# A nanobody on the helices of chorismate mutase

The starting design is a 115-residue nanobody that sits against a helical surface of chorismate mutase from Sphingomonas. All structures and outcomes here come from comparing computed models, not from measurements.

Target sequence: MLHAPLSGQVDPDLVQSIEDFLPVAAMIRAQSDLLARMPAGQARAAAREQVQSAMDDLRMRADRHGLTDRQFLVLLYREMTARRTTEPAEVASLSVVSSELASAYIRESEARRILTRAQTDYLAARAAREAAERREAQVAR

Starting design: EVQLVESGGGLVQAGESLRLSCAASGSISSIYIIGWYRQPPGKQREGVAAIDRRGIPDYAESVKGRFAISKANAKNTVYLQMNSLRPEDTAVYYCKVWYNYRMYWGQGTQVTVSS

Predicted structure:
Amino acid sequence: MLHAPLSGQVDPDLVQSIEDFLPVAAMIRAQSDLLARMPAGQARAAAREQVQSAMDDLRMRADRHGLTDRQFLVLLYREMTARRTTEPAEVASLSVVSSELASAYIRESEARRILTRAQTDYLAARAAREAAERREAQVAR
Amino acid sequence: EVQLVESGGGLVQAGESLRLSCAASGSISSIYIIGWYRQPPGKQREGVAAIDRRGIPDYAESVKGRFAISKANAKNTVYLQMNSLRPEDTAVYYCKVWYNYRMYWGQGTQVTVSS
Repeated sequence: MLHAPLSGQVDPDLVQSIEDFLPVAAMIRAQSDLLARMPAGQARAAAREQVQSAMDDLRMRADRHGLTDRQFLVLLYREMTARRTTEPAEVASLSVVSSELASAYIRESEARRILTRAQTDYLAARAAREAAERREAQVAR
Repeated sequence: EVQLVESGGGLVQAGESLRLSCAASGSISSIYIIGWYRQPPGKQREGVAAIDRRGIPDYAESVKGRFAISKANAKNTVYLQMNSLRPEDTAVYYCKVWYNYRMYWGQGTQVTVSS
């Protein structure tokens, strides 16, 4: 079943996840910028491993919301940017600005799962039909 | 700065259970996420489980249903209950926290699961 909050409402669980993971996203952005300038070596390899660890944190939480790690990171980056440029009184409404994108991502992921399930079911049904046809051919003889 | 102390590792047989603990030192008012990671022999470190400030757990697919993360808020301590252990769970297990926009790691504890 495809569901998203109506009228721009924001899923409170997603809002809380965004709040809690802002530090993770901030580190990923900062370290990714540094990695682009680092020479190959042990220091760069260690920094890359730290970014990968942070991406693992994102992935585990993003899965709960039906998002990929990259989709979740996009939402986090948008929130970080909005907070940097927004008066404190306006920060509460930023969840509303992001909710349309979050809803679209979730709907797309749900639709993809349904499509995958339907294809799996179709292939299984086709195989069962083919087996039944073979049995009927045997019996008709 | 945060210091992390893991404990509870050891050698067990397949199918048995272990419970890991991670205690964070100091006054910590900004911990966002506490998690467990593991590095199997010859492989990259991978996420295992994490728990947020609200107590909402997340798990890697490979451990769902077998591992349970929990925390004791008053003690700044996080537990990883590992049930139905398999040889592929053999790894050094690390605690990691996100505190004040930084990531801190423990020293690790060895878990070995023999067949």

Numbering runs sequentially along each chain rather than following an antibody scheme. In the binder's first loop, CDR1, Tyr32 and Ile33 rest on target Pro23 and Phe21. CDR2 faces a charged patch formed by target Asp20, Arg61 and Arg64. In CDR3, Lys96 pairs with target Asp57, while Trp98 lies across target Val24, Met27 and Ala54.

Each design is made from the baseline, the best design so far, and compared with it. Substitutions carry forward only when they improve on it.

## CDR2 and the charged patch

The first design combines D52E and P57S. Binder Asp52 forms a salt bridge with target Arg61 while lying near target Asp20, and binder Pro57 makes a backbone hydrogen bond to target Arg64. The pair is predicted to bind worse. Ser57 keeps the backbone bond, but Glu52 loses the salt bridge and stays near the like charge of Asp20. Binder Ile56 also loses its backbone bond to Arg61. The longer acid may fit poorly, though neither substitution is tested alone.

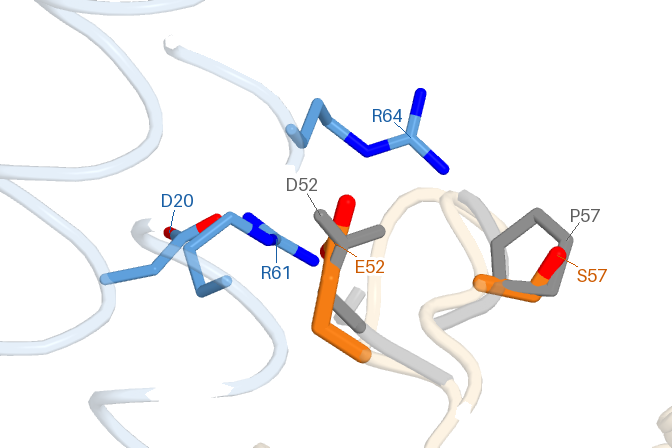
D52E and P57S beside target Asp20, Arg61 and Arg64, with old side chains gray, new ones orange and target residues blue. Dashes in these pictures mark polar contacts in a single prediction; only those that persist from model to model count as bonds in the text.

Next come I56G and P57T. Binder Ile56 leans on target Arg64 and bonds through its backbone to Arg61, alongside the bond from Pro57. These substitutions are predicted to be tolerated, without a gain. Gly56 only grazes the arginines, while Thr57 retains the bond to Arg64, which suggests that neither original side chain is essential.

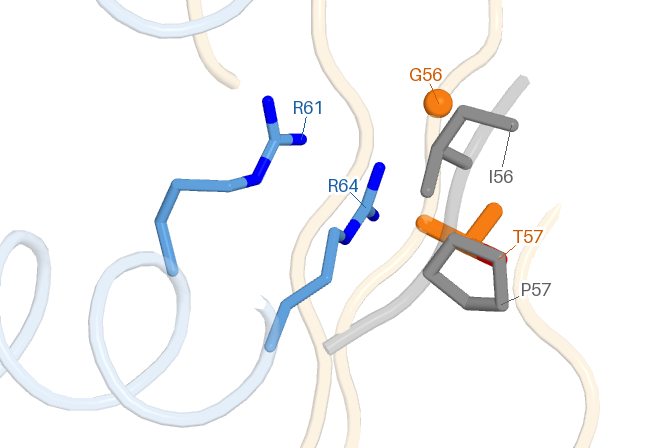
I56G and P57T with target Arg61 and Arg64.

D52T and D58I replace two binder acids. Asp52 pairs with target Arg61, and Asp58 bridges to target Arg61 and Arg64 while lying against Met60 and Arg61. The prediction is much worse binding. The nanobody cannot be placed reliably, so its new contacts are unknown, but removing both acids plausibly leaves the arginines without partners.

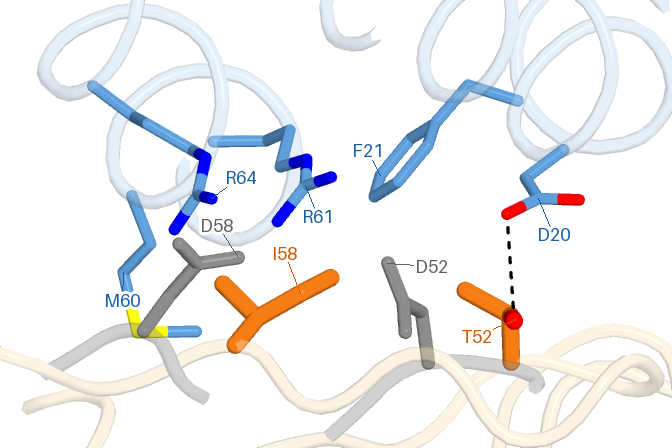
D52T and D58I among target Asp20, Met60, Arg61 and Arg64.

D52K reverses the charge of the binder residue between target Asp20 and Arg61. It is predicted to be severely damaging, and no dependable arrangement emerges. Lysine could in principle pair with Asp20, so the result suggests that complementing Arg61 matters more.

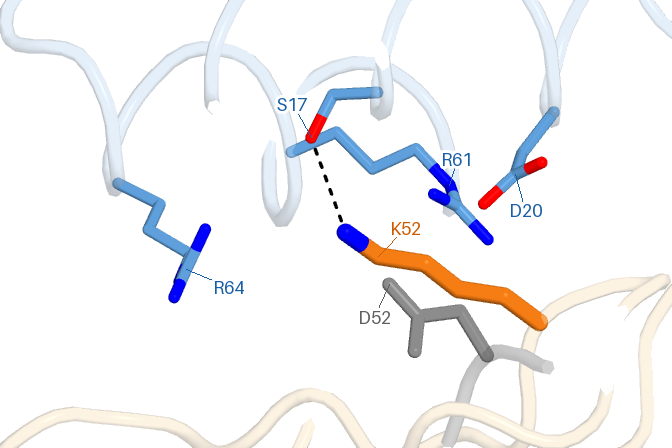
D52K near target Asp20, Arg61 and Arg64.

D58N puts a neutral amide in place of the binder acid that bridges both target arginines. This design is predicted to bind worse. Asn58 still lies against target Met60 and Arg61 and hydrogen-bonds to the latter, but both salt bridges disappear. Because the shape hardly changes, charge is the likely cause.

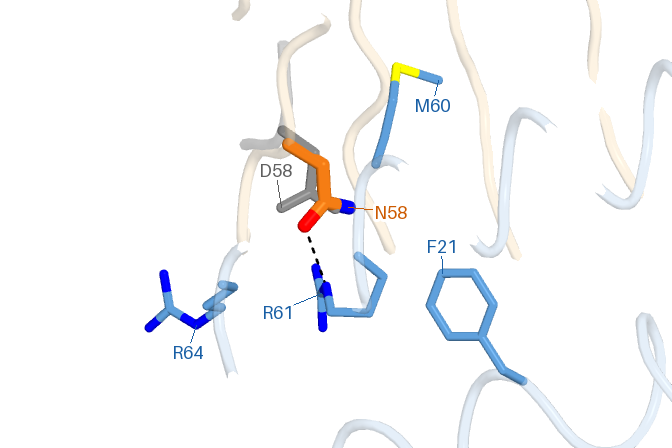
D58N with target Met60, Arg61 and Arg64.

## CDR1 and its neighbouring loops

Y32D and D58I alter the binder's ring on target Pro23 and its acid at target Arg61 and Arg64. Together they are predicted to be very damaging, leaving the placement uncertain. Loss of the charge at 58 probably contributes, and the effect of Y32D cannot be separated from it.

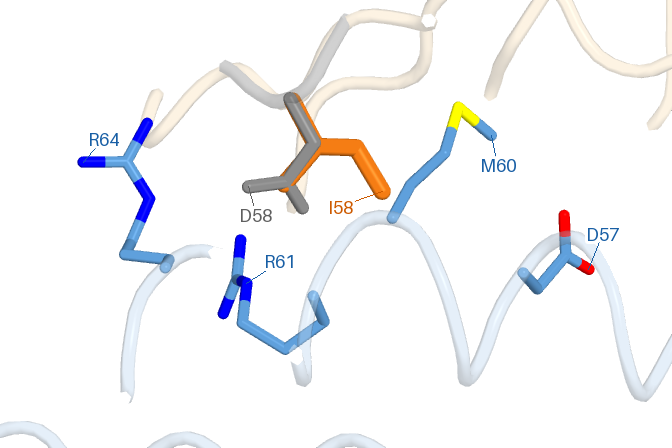
D58I, laid onto the earlier design's pose, beside target Asp57, Met60, Arg61 and Arg64.

I33L moves a branch in the binder side chain that touches target Phe21. The substitution is predicted to be advantageous and enters the baseline. Leu33 keeps Phe21 and also reaches target Asp57. Branching farther from the backbone may let it fill this space more closely.

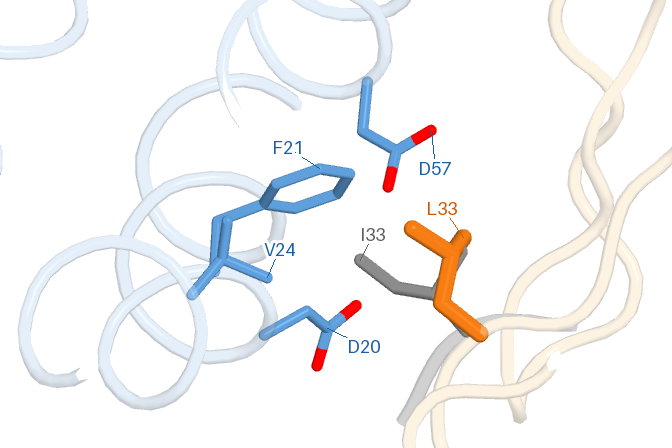
I33L among target Asp20, Phe21, Val24 and Asp57.

R54N and M103Y follow. In this baseline, binder Arg54 touches target Gln16 and pairs with Asp20, despite the nearby positive charge of Arg61. Binder Met103 rests on target Met27 and Gln50. Predicted binding is far worse, with no trustworthy pose. Either the loss of a salt bridge or the bulk of tyrosine could be responsible.

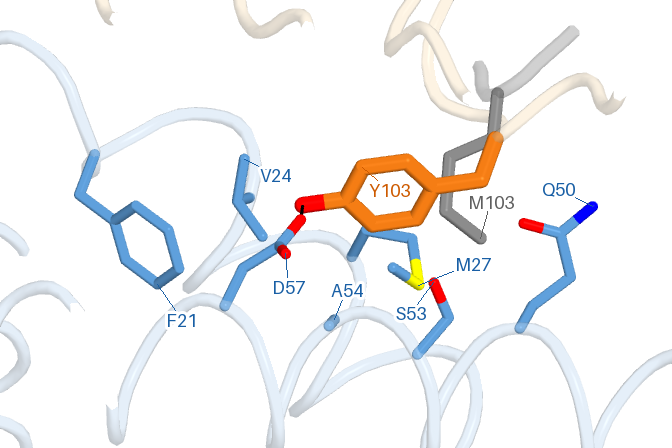
M103Y near target Met27, Gln50, Ser53 and Ala54.

## Around target Met60

D58W and Y59W introduce adjacent tryptophans. Binder Asp58 holds the two target arginines, whereas Tyr59 only brushes target Met60. The design is predicted to bind much worse. Trp58 keeps just the Met60 contact, Trp59 finds no lasting partner, and binder Pro57 loses its bond to target Arg64. The large rings seem a poor replacement for charge pairing.

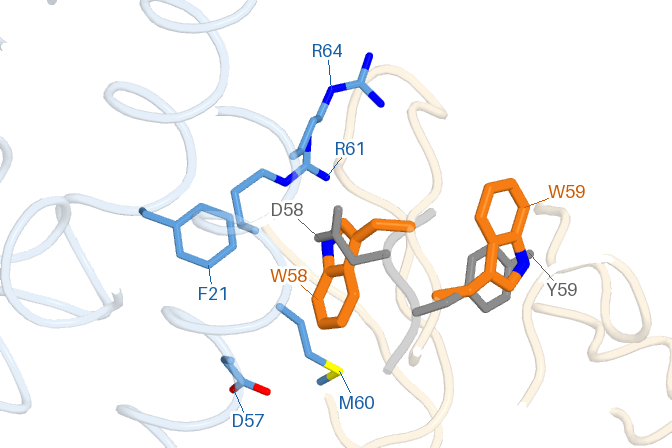
D58W and Y59W with target Met60, Arg61 and Arg64.

D58Y alone exchanges the same bridging acid for a ring with a hydroxyl group. It is predicted to be strongly damaging. Tyr58 touches target Met60, Arg61 and Arg64 and hydrogen-bonds to Arg61, yet the salt bridges are gone, and binder Met103 loses target Met27. Broad contact apparently cannot stand in for a negative charge here.

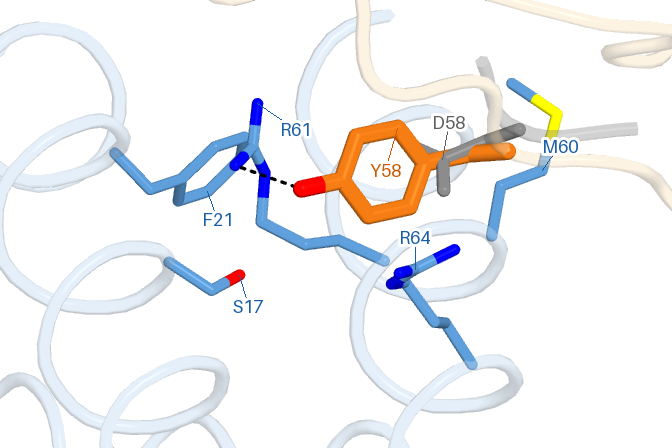
D58Y beside target Phe21, Met60, Arg61 and Arg64.

A50D adds an acid where binder Ala50 lightly meets target Met60. Much worse binding is predicted, and the complex has no reliable geometry. One possibility is that the carboxylate is shielded from water and repelled by nearby target Asp57.

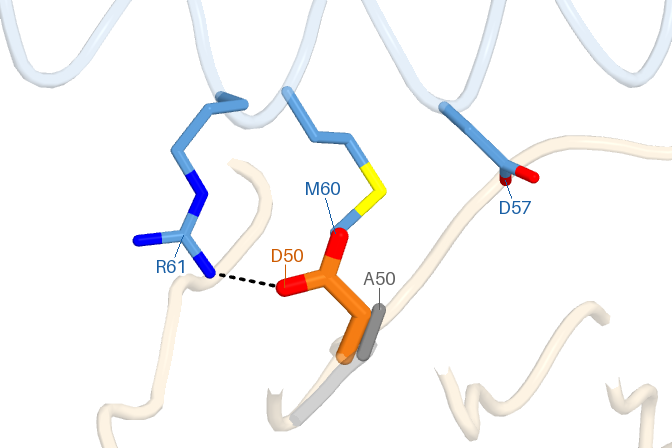
A50D with target Asp57, Met60 and Arg61.

## CDR3 near target Gln50 and Ser53

N100G and M103Q change binder Asn100, which has no consistent target contact, and Met103, which lies on target Met27 and Gln50. The design is predicted to bind better, so both join I33L in the baseline. Gln103 hydrogen-bonds to target Ser53 and the backbone of Gln50, while Gly100 just skims target Pro23. The new bonds are a plausible explanation, but glycine may also ease the loop's turn, so the credit belongs to the pair.

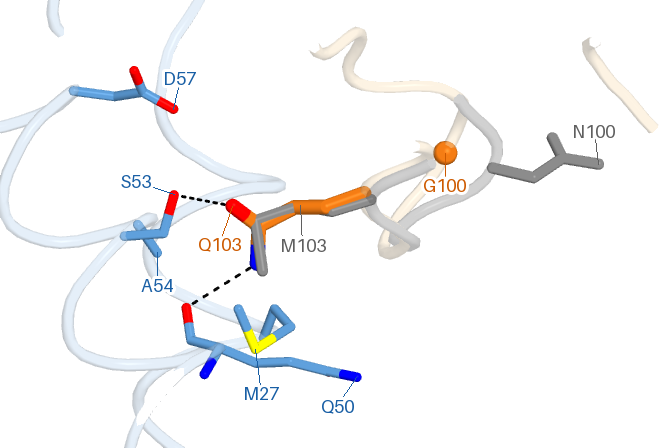
N100G and M103Q with target Met27, Gln50 and Ser53.

## Across CDR2 and CDR1

R54Y and I56T replace the binder arginine at target Gln16 and Asp20 and the isoleucine on target Arg64. The combination is predicted to be highly damaging, and its contacts cannot be read with confidence. Since position 56 accepts glycine in an earlier design, suspicion falls mainly on the change at 54.

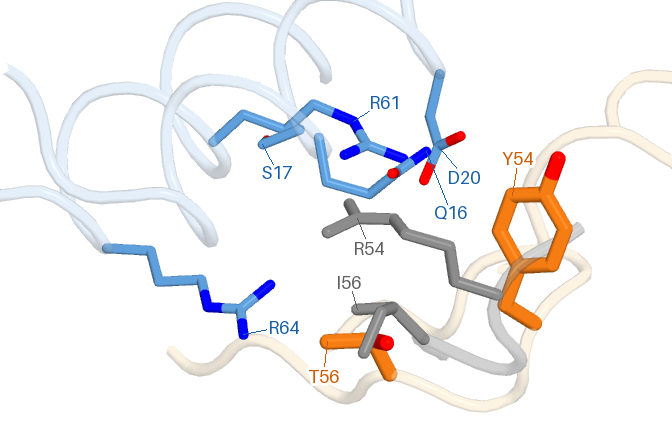
R54Y and I56T near target Gln16, Asp20, Arg61 and Arg64.

A50S adds a hydroxyl to binder Ala50, at the edge of target Met60. Predicted binding is essentially unchanged, and the baseline keeps alanine. Ser50 makes the same faint contact. Set against A50D, this suggests room for a small neutral side chain.

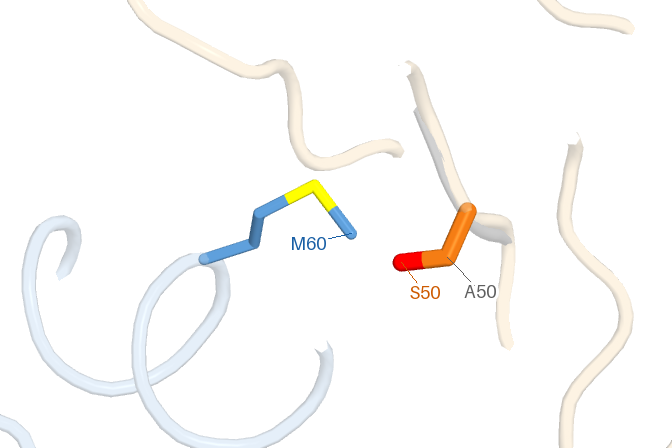
A50S beside target Met60.

I56L reshapes the binder side chain lying on target Arg64. It is predicted to be tolerated but brings no gain, so Ile56 stays. Leu56 preserves the contact, consistent with a position that asks little of its side chain.

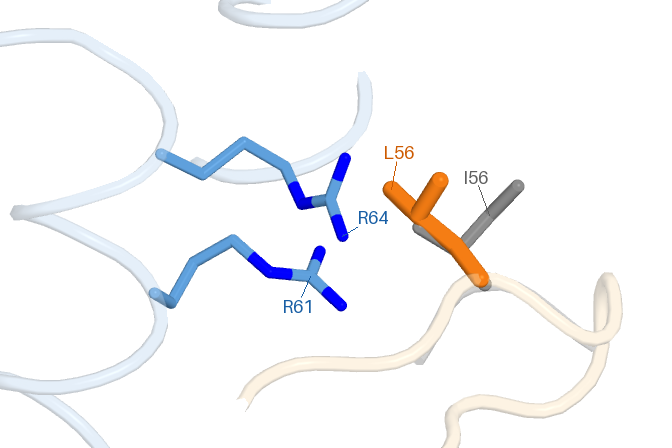
I56L with target Arg61 and Arg64.

D52W and D58E change both binder acids that pair with target Arg61. This design is predicted to bind far worse. Glu58 retains its bridges to Arg61 and Arg64, while Trp52 trades its bridge for contact with target Phe21 and Val24. Elsewhere, binder Leu33 loses target Phe21, Tyr37 no longer presses against target Asp57, and Gly47 loses a backbone bond to target Asp56. The tryptophan may shift the whole interface, although the longer Glu58 could contribute.

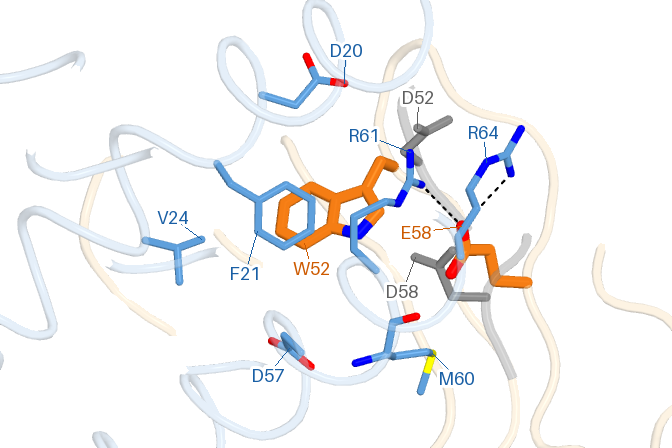
D52W and D58E among target Phe21, Val24, Arg61 and Arg64.

L33K places a positive charge where binder Leu33 touches target Phe21 and Asp57. The predicted effect is severely damaging, with no settled pose. Despite the nearby acid, this site probably prefers a hydrophobic group, especially as binder Lys96 already pairs with Asp57.

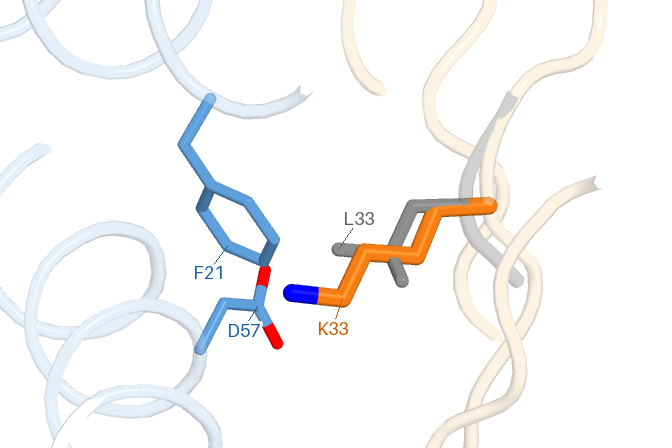
L33K, laid onto the earlier design's pose, with target Phe21 and Asp57.

Y32F and R54L remove the hydroxyl from binder Tyr32, now resting on target Pro23 and Val24, and the charge from binder Arg54, the partner of target Asp20. Binding is predicted to be much worse, and the new contacts are unresolved. Phenylalanine preserves the ring, making the loss of arginine the likelier cause, though it is not isolated.

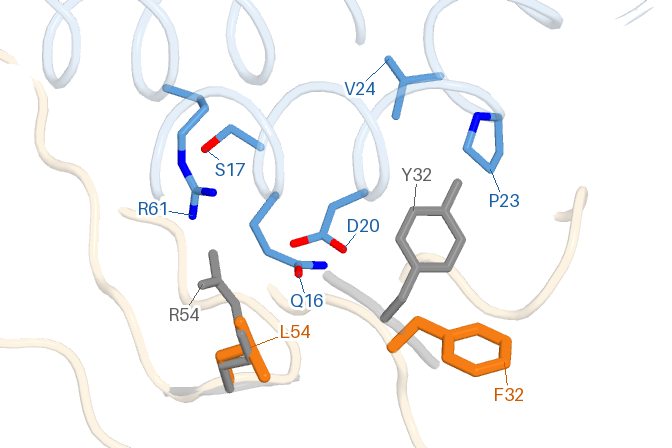
Y32F and R54L, laid onto the earlier design's pose, near target Gln16, Asp20, Pro23 and Val24.

## The whole interface

The best design carries I33L, N100G and M103Q. It is predicted to bind far better than the starting design, and its interface is modelled with confidence.

Final design: EVQLVESGGGLVQAGESLRLSCAASGSISSIYLIGWYRQPPGKQREGVAAIDRRGIPDYAESVKGRFAISKANAKNTVYLQMNSLRPEDTAVYYCKVWYGYRQYWGQGTQVTVSS

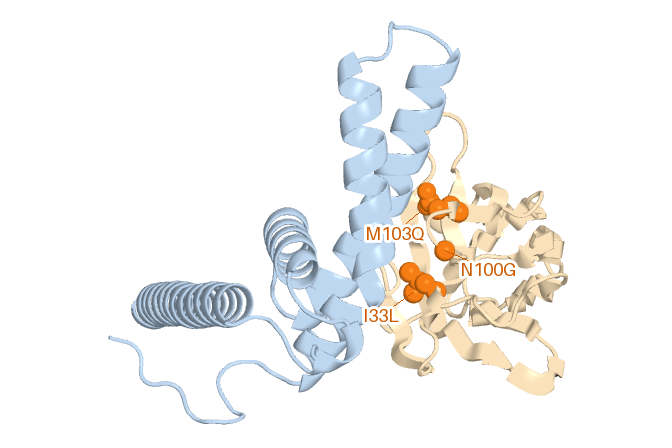
The final complex, with the target pale blue, the binder pale orange and the side chains that differ from the start as orange spheres.

The predictions favor aspartates at binder positions 52 and 58, facing the target's Arg61 and Arg64 patch. They also seem to favor binder Arg54 opposite target Asp20, although that evidence comes only from paired substitutions. Leucine suits position 33 against target Phe21, and Gly100 together with Gln103 suits CDR3, where glutamine bonds to target Gln50 and Ser53.

Binder Tyr37, Lys96 and Trp98 converge on target Asp57, and the rings of Tyr32, Trp98 and Tyr101 cover the hydrophobic stretch from target Pro23 to Met27. Their importance is inferred from contacts, since none is changed alone. Position 56 appears permissive, and position 50 accepts alanine or serine. The predictions argue against neutralizing either CDR2 aspartate or replacing it with a bulky ring, and against an acid at 50 or a lysine at 33.